# Shaping a minibinder for the Era G domain

The target is the Era-type G domain of the GTPase Era from Coxiella burnetii.

Target sequence: YCGYAAIIGRPNVGKSTLLNQLLGQKISITSRKPQTTRYQILGVKTFKDIQVIYVDTPGLHASTERTINRYMNRTARGALRDVDAIVFVIEPHWESQDAWVLDNLKEIETPVFLVINKVDKIKNRAELLPLIEKVSSLYAFQKITPLSAKTGDQVGTLEQAVHQLMPE

Starting minibinder: DKLIKKLKKIIRLVKKILKELFKQLKKKQKKGGDNDDIVYQIIVFLQILTKLKRVLYRQRLTRRSSRRRRRRRRRRRIA

Backbone model:
């Protein structure tokens, strides 16, 4: 089993920290799937007979350059159609830039996992419940996983869910 | 339709479970204890409920489309 997973989200939501947690458990340097021009390989994780190739989609970021932003958004949406899973990372609140990222997913059928990162900073976990109700009404996510990339809490739950979508 | 009836039954059961979990959450919040386990259980059942409602909505749309087709055929035969 081998597949691609894109990690997306606005700046400073902890994408790099999450990736390090995912890759730090077991890392294979070798990938057999060819890299396309639409995305860059960030790392490969191998677990038994499952490989997950984590990729970046550099064109899915907001820009002040409107012409470049339109071209990059088209390329990024193409890359998101080609991956097997999308990992959309947010903080324990919903911001306008999160809504902008979500708008770019609405025409794409690739399964999207929503990750609510930084839950280690929340004193009362019940604060997550209004957010989960809100985001559940916005999009049909494959799964919503509150976790802490910093501590590793619930990262394994996300990884298991991603493994189930990896093709042979 | 048996499928729609079964889906509505399961949805009512999940709503009942969520109601009990929210009751337990309020009790534990008043005592100031750790409520992480109850919150994560609520999150699991909320996601199940959302998926069930989506499946039910799809089934009702299919049924509405079929009824609309039948009503158009009946109007053509009368005319």

Every structure and outcome here is a computed prediction, and no binding has been measured.

## The binder's second helix

Round 1. Would the L46Y/Q47V variant be predicted to bind less well than the starting design?

Result: No, it is predicted to bind better, and it becomes the working design. On the binder's second helix, L46 only grazes target L129 and E133, whereas the larger Y46 rests against E133. V47 gives up the glutamine's hydrogen bond to the backbone of target I144 but still packs against that residue, a natural pairing of nonpolar side chains. Binder I43 shifts from target L129 to I144, and binder T50 gains packing and a backbone hydrogen bond at target S136. The helix may be better seated, though neither mutation can be credited alone.

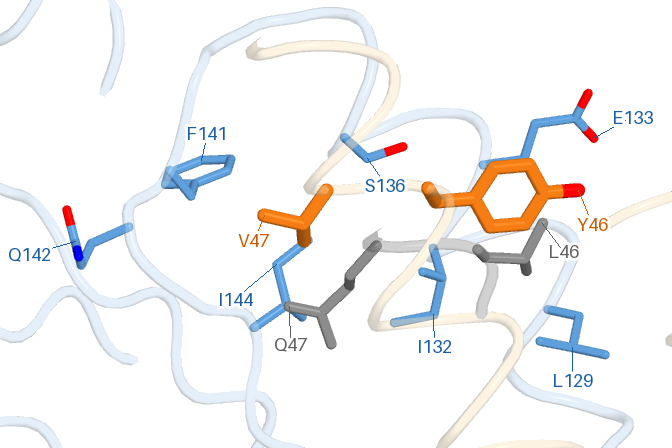
L46Y/Q47V near target L129, E133 and I144, with old side chains in gray, new ones in orange and target residues in blue. The close-ups each come from a single predicted structure, whose polar contacts are dashed; the discussion ignores those that don't recur across predictions.

Round 2. True or false: T50K would cost the binder some of its predicted binding.

Result: True, much of it is lost. Binder T50 lies against target S136 and A140 and hydrogen-bonds to the S136 backbone. With lysine there, the model cannot place the binder reliably. A long, charged side chain is probably hard to fit where the helix passes so close to the target.

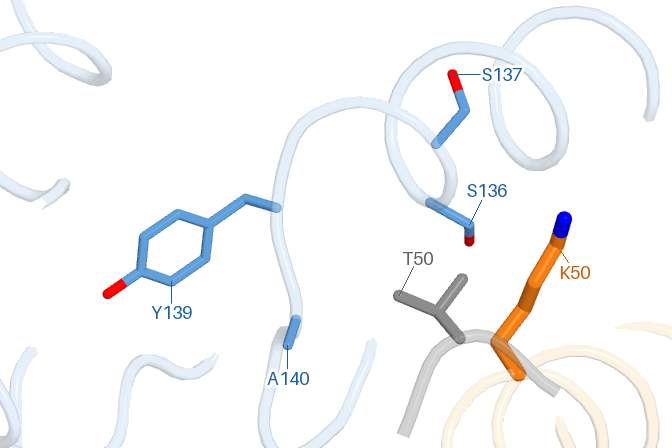
T50K beside target S136, Y139 and A140.

Round 3. True or false: D36G/Y46R/V47N is expected to bind less tightly than the working design.

Result: True, far less tightly in the model. Binder D36, Y46 and V47 normally touch target R125, E133 and I144 respectively, but the variant has no dependable bound arrangement. Arginine might seem a good partner for E133, yet it arrives alongside a helix-loosening glycine and a polar asparagine facing a nonpolar partner. Any of these could be responsible.

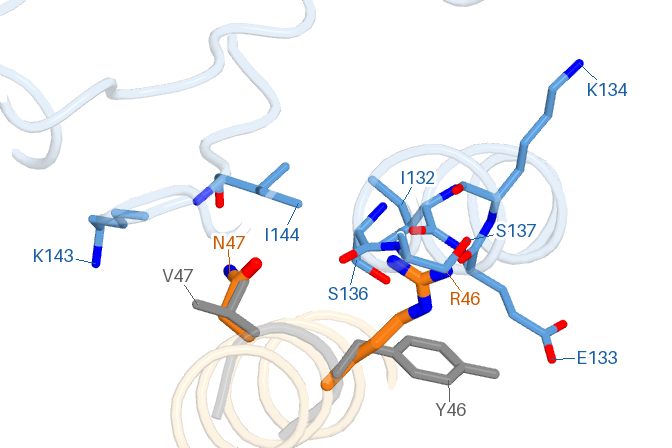
Y46R and V47N laid onto the earlier design's pose, near target E133 and I144.

Round 4. Would V39N/Y46F/R54L count as affinity-maturing in the prediction?

Result: No, predicted affinity erodes sharply, and the binder's position becomes uncertain. Binder V39 nestles among target R125, A126 and L129, where a polar asparagine would plausibly shed water for little return. Y46F also removes a hydroxyl near target E133, and R54L shortens and neutralizes the side chain lying on target Y139 and A140, so the blame cannot be assigned.

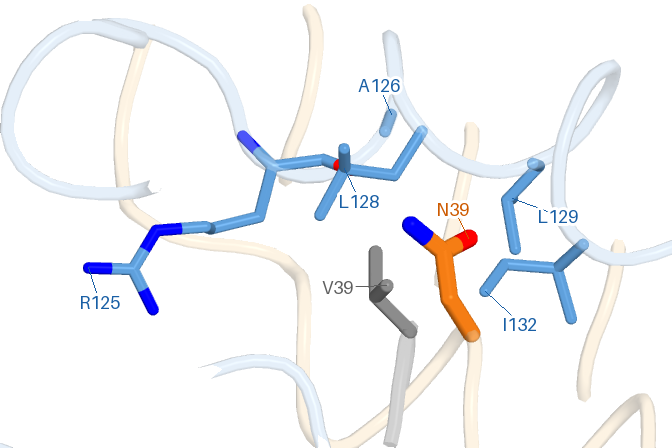
V39N laid onto the earlier design's pose, near target R125, A126 and L129.

Round 5. Would I43V/V47T be expected to bind less well than the working design?

Result: Yes, much less well, with no trustworthy model of the complex. Binder I43 fills the space among target I132, I144 and P146, and V47 also leans on I144. Both mutations look mild, but one removes a carbon and the other swaps a methyl for a hydroxyl. Together they likely leave this nonpolar patch poorly covered.

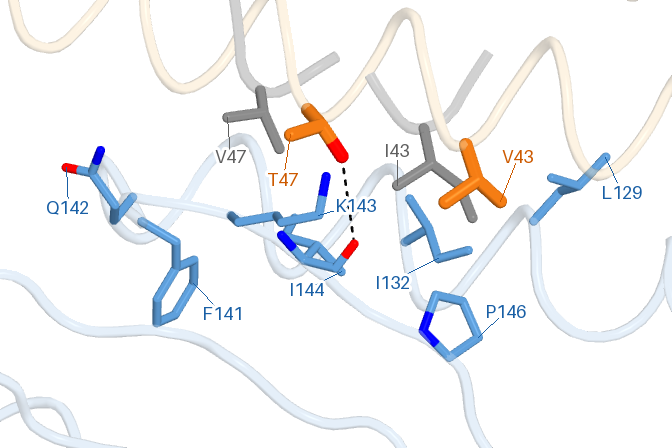
I43V/V47T facing target I132, I144 and P146.

## Helix 1 and the surface around target R125 and L129

Round 6. True or false: F22Y/K51I would lower predicted binding.

Result: True, it falls, and the working design stays as it is. On the binder's first helix, Y22 keeps the phenylalanine's contact with target L129 and adds a hydrogen bond to E133. On the second, I51 packs against target Q142, which K51 only brushes. These contacts do not explain the decline, and they show that added contacts need not improve a design.

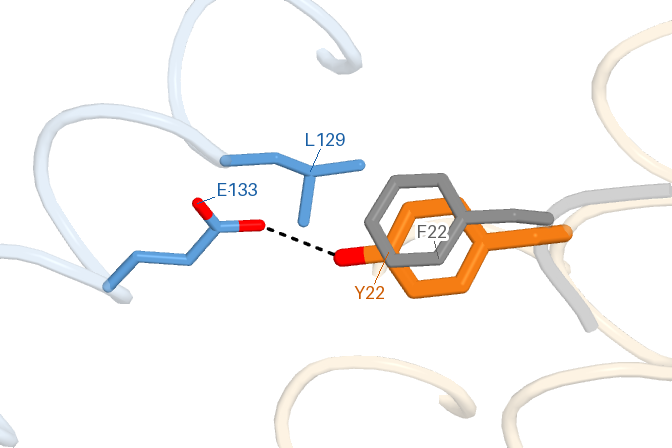
F22Y beside target L129 and E133.

Round 7. True or false: L25Y/Y40M is predicted to bind less tightly than the working design.

Result: True, by a wide margin, and no convincing complex emerges. Binder L25 sits against the small target residue A126, where a tyrosine ring may be too bulky. Binder Y40 packs on target P146 and hydrogen-bonds to R125, a bond that methionine is poorly equipped to replace. Either mutation could matter.

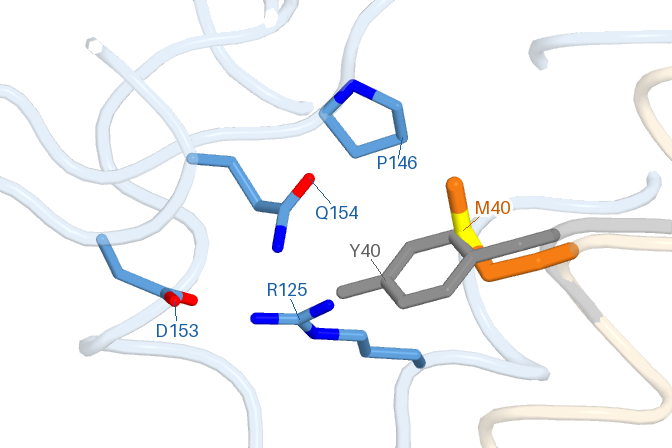
Y40M near target R125 and P146.

Round 8. Would Y40D be an affinity-maturing mutation, according to the model?

Result: Yes, predicted affinity rises, and Y40D joins the working design. The binder loses the ring's contact with target P146, but its hydrogen bond to R125 becomes a salt bridge. Since this mutation comes alone, the gain belongs to it. The likely reason is that a negative charge opposite the arginine is worth more here than aromatic packing.

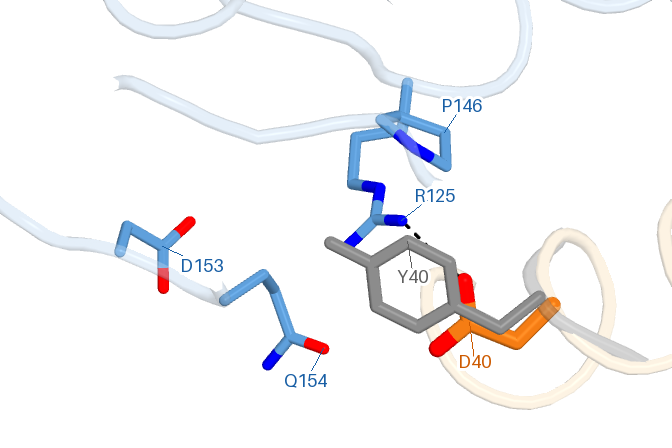
Y40D near target R125 and P146.

Round 9. Would V39I/I42L/R54Y be predicted to bind less well than the working design?

Result: Yes, far less well, and the model settles on no clear placement. Binder V39 and I42 both press on target L129, while R54 now only skims A140. Isoleucine adds bulk at 39 and leucine moves the branch point at 42, so shape may matter as well as hydrophobicity. The new ring at 54 is another possible cause.

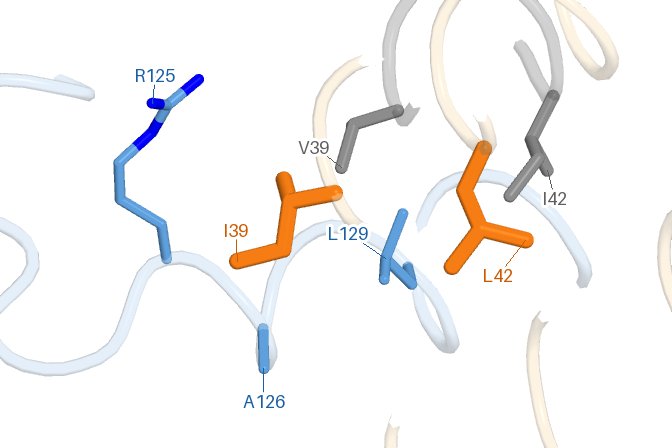
V39I and I42L near target R125, A126 and L129.

Round 10. True or false: V39S/I42L/Y46G would cost the binder predicted binding.

Result: True, the predicted loss is large, and the bound arrangement is again unresolved. Serine offers less nonpolar surface to target A126 and L129, leucine reshapes the neighboring contact with L129, and glycine removes the ring that rests on target E133. Lost packing is a reasonable inference, though I42L, shared with round 9, remains a suspect too.

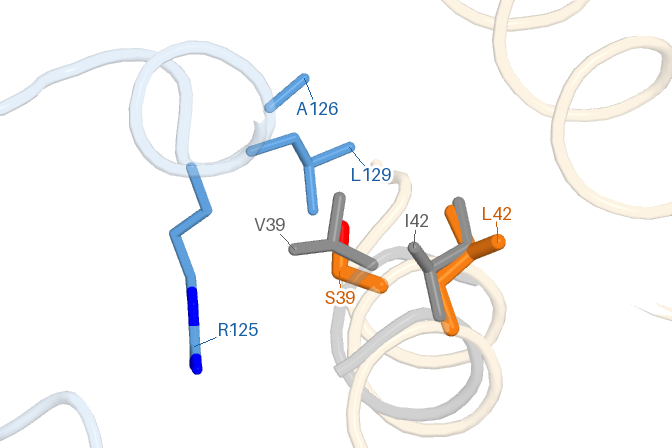
V39S and I42L laid onto the earlier design's pose, near target R125, A126 and L129.

Round 11. True or false: F22G/Q29R/V47T is modelled as binding less tightly than the working design.

Result: True, much less tightly. Binder G22 no longer reaches target L129, and glycine may also weaken the first helix. T47 still touches target I144, but with a more polar side chain, as tried in round 5. Binder R29 packs on target A126, which Q29 barely reaches, and binder Y46 gains a hydrogen bond to E133. These additions apparently cannot offset the changes at 22 and 47.

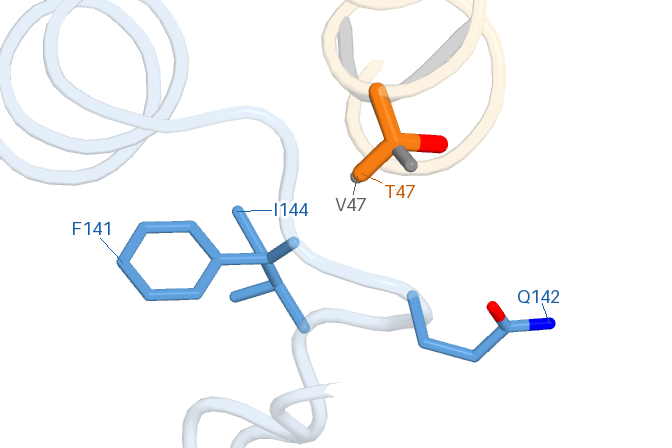
V47T near target F141, Q142 and I144.

## The tail and the edges of the interface

Round 12. Would R69S/R72H mature the predicted affinity?

Result: No, predicted affinity stays about flat, and the mutations are not kept. Both positions lie in the binder's arginine-rich tail, at the far end of the second helix. Neither makes a lasting target contact before or after, which probably explains the indifference.

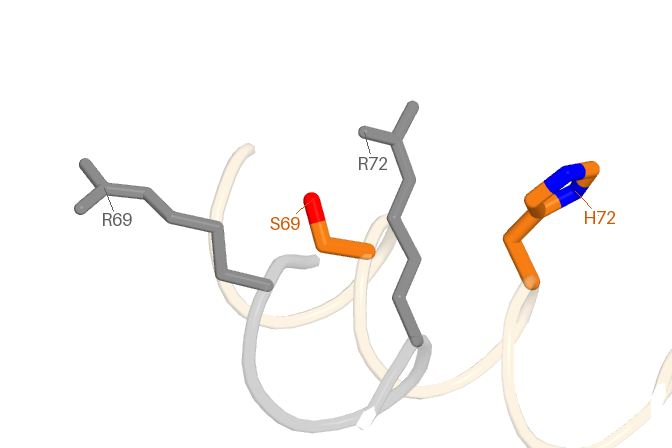
R69S/R72H, with no target residue close enough to be drawn.

Round 13. Would K30R/N35I/T50G be expected to bind less well than the working design?

Result: No, it is expected to bind better, and all three mutations are carried forward. Binder position 30 stays clear of the target, and 35 still only grazes target N124 and A126. G50 gives up the hydrogen bond to target S136 and most of the packing there and at A140. Elsewhere, binder Y46 gains contact with target I132, binder R58 forms a salt bridge with target E109, and binder D36 leaves R125. Removing the side chain at 50 may let the helix settle differently, which would fit the trouble with lysine, but T50G is not tested alone.

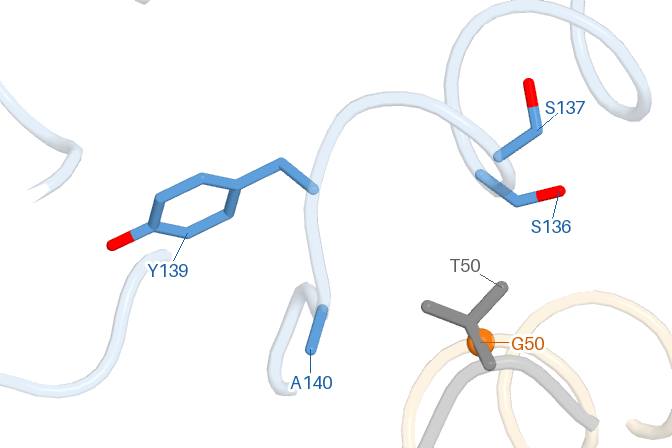
T50G beside target S136 and A140.

Round 14. True or false: I35S would give up some predicted binding.

Result: False, predicted binding is essentially retained, and the working design keeps I35. Binder S35 just brushes target N124, and binder D36 regains its contact with target R125. Since a small polar residue does about as well as a larger nonpolar one, isoleucine's bulk is unlikely to explain the gain in round 13.

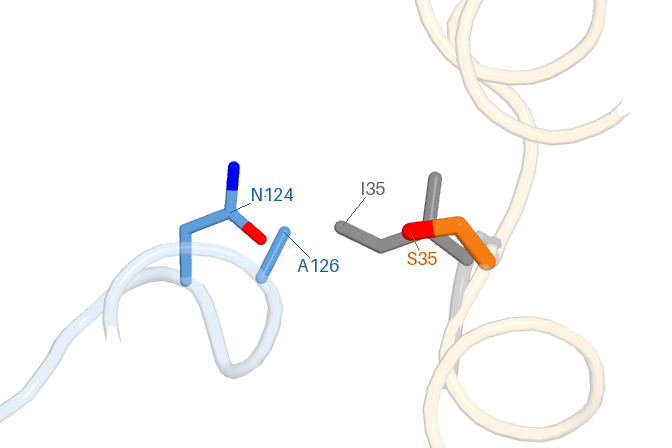
I35S near target N124 and A126.

Round 15. True or false: F22Y/V55G/R71A is predicted to bind less tightly than the working design.

Result: False, predicted binding is roughly equal, and the variant is not adopted. Binder Y22 packs on target L129 as F22 does, while binder positions 55 and 71 have no steady target partner either way. Tyrosine thus seems acceptable at 22. That casts suspicion on K51I in round 6, although the surrounding sequence differs and Y22 makes no hydrogen bond to target E133 this time.

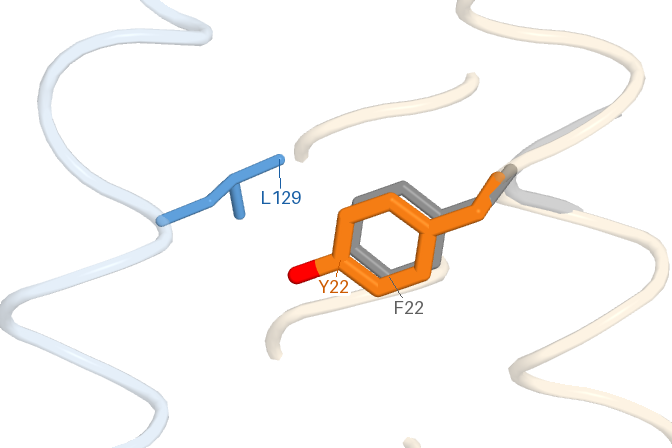
F22Y against target L129.

## The packing face of helix 2

Round 16. Would I35F/V39W/V47Y be affinity-maturing in the model?

Result: No, predicted affinity drops steeply, and the binder cannot be positioned with confidence. Binder 35 is peripheral, but V39 fits against target R125, A126 and L129, and V47 against I144. Large aromatic rings in place of these compact valines probably hold the helix away from the surface.

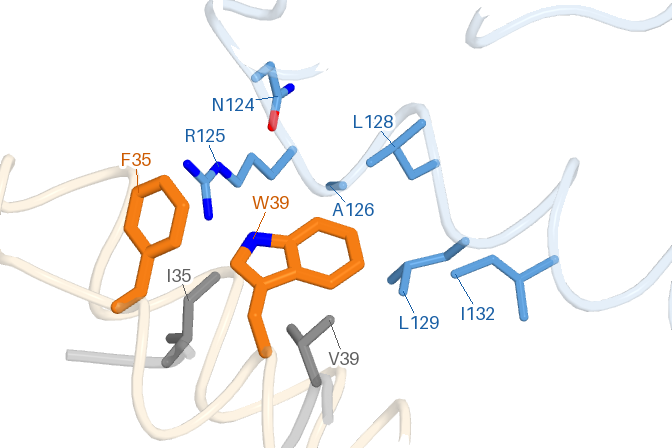
V39W and I35F near target N124, R125, A126 and L129.

Round 17. Would Y46K/V47Q/R54W be predicted to bind less well than the working design?

Result: Yes, far less well, with no reliable complex. Binder Y46 covers target I132 and E133, and lysine, despite its complementary charge, lacks the ring's broad face. V47Q restores the starting polar residue opposite target I144, and R54W puts a bulky ring by target A140. The causes cannot be separated, but as in round 3, a positive charge at 46 does not rescue the combination.

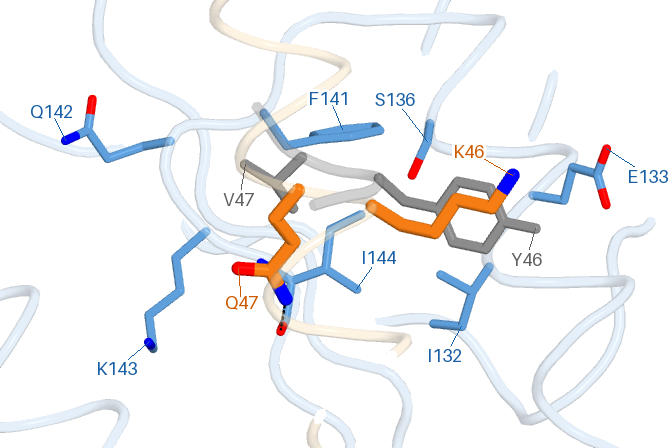
Y46K and V47Q near target I132, E133 and I144.

## What Era wants from a binder

The best design comes from round 13. It carries K30R/N35I/Y40D/L46Y/Q47V/T50G and is predicted to bind far better than the start, with a confidently modelled interface.

Final sequence: DKLIKKLKKIIRLVKKILKELFKQLKKKQRKGGDIDDIVDQIIVFYVILGKLKRVLYRQRLTRRSSRRRRRRRRRRRIA

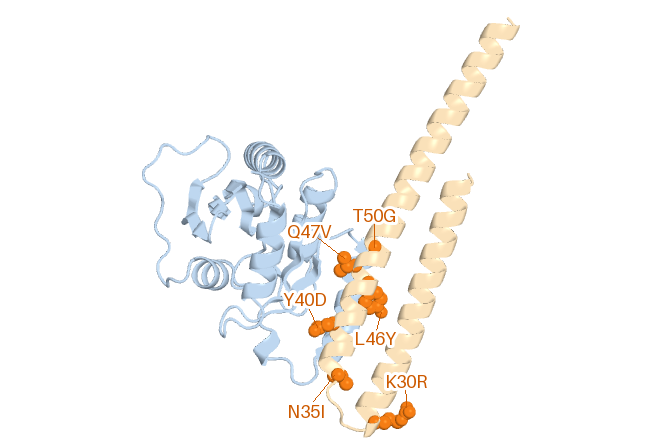
The whole final complex, with the target in pale blue, the binder in pale orange and side chains that differ from the start as orange spheres.

The predictions favor a closely fitted, mostly nonpolar face on the binder's second helix. V39 and I42 meet target L129, I43 sits among I132, I144 and P146, Y46 lays its ring over I132 and E133, and V47 covers I144. The first helix contributes an aromatic residue at 22 against target L129 and a leucine at 25 against A126.

Around that core, the predictions favor aspartate at binder 40, near target R125, although its salt bridge is not among the final model's listed contacts, and a small residue at 50. Binder K51 hydrogen-bonds to the backbone of target Q142, R54 rests on A140, and R58 pairs with E109. Position 35 and the tested tail positions appear tolerant.

The clearest thing to avoid is lysine at 50. The predictions also disfavor polar or bulky replacements at 39 and 47, trimming 22, 43 or 46, and even modest reshaping around target L129, though these warnings all come from mutations made in combination.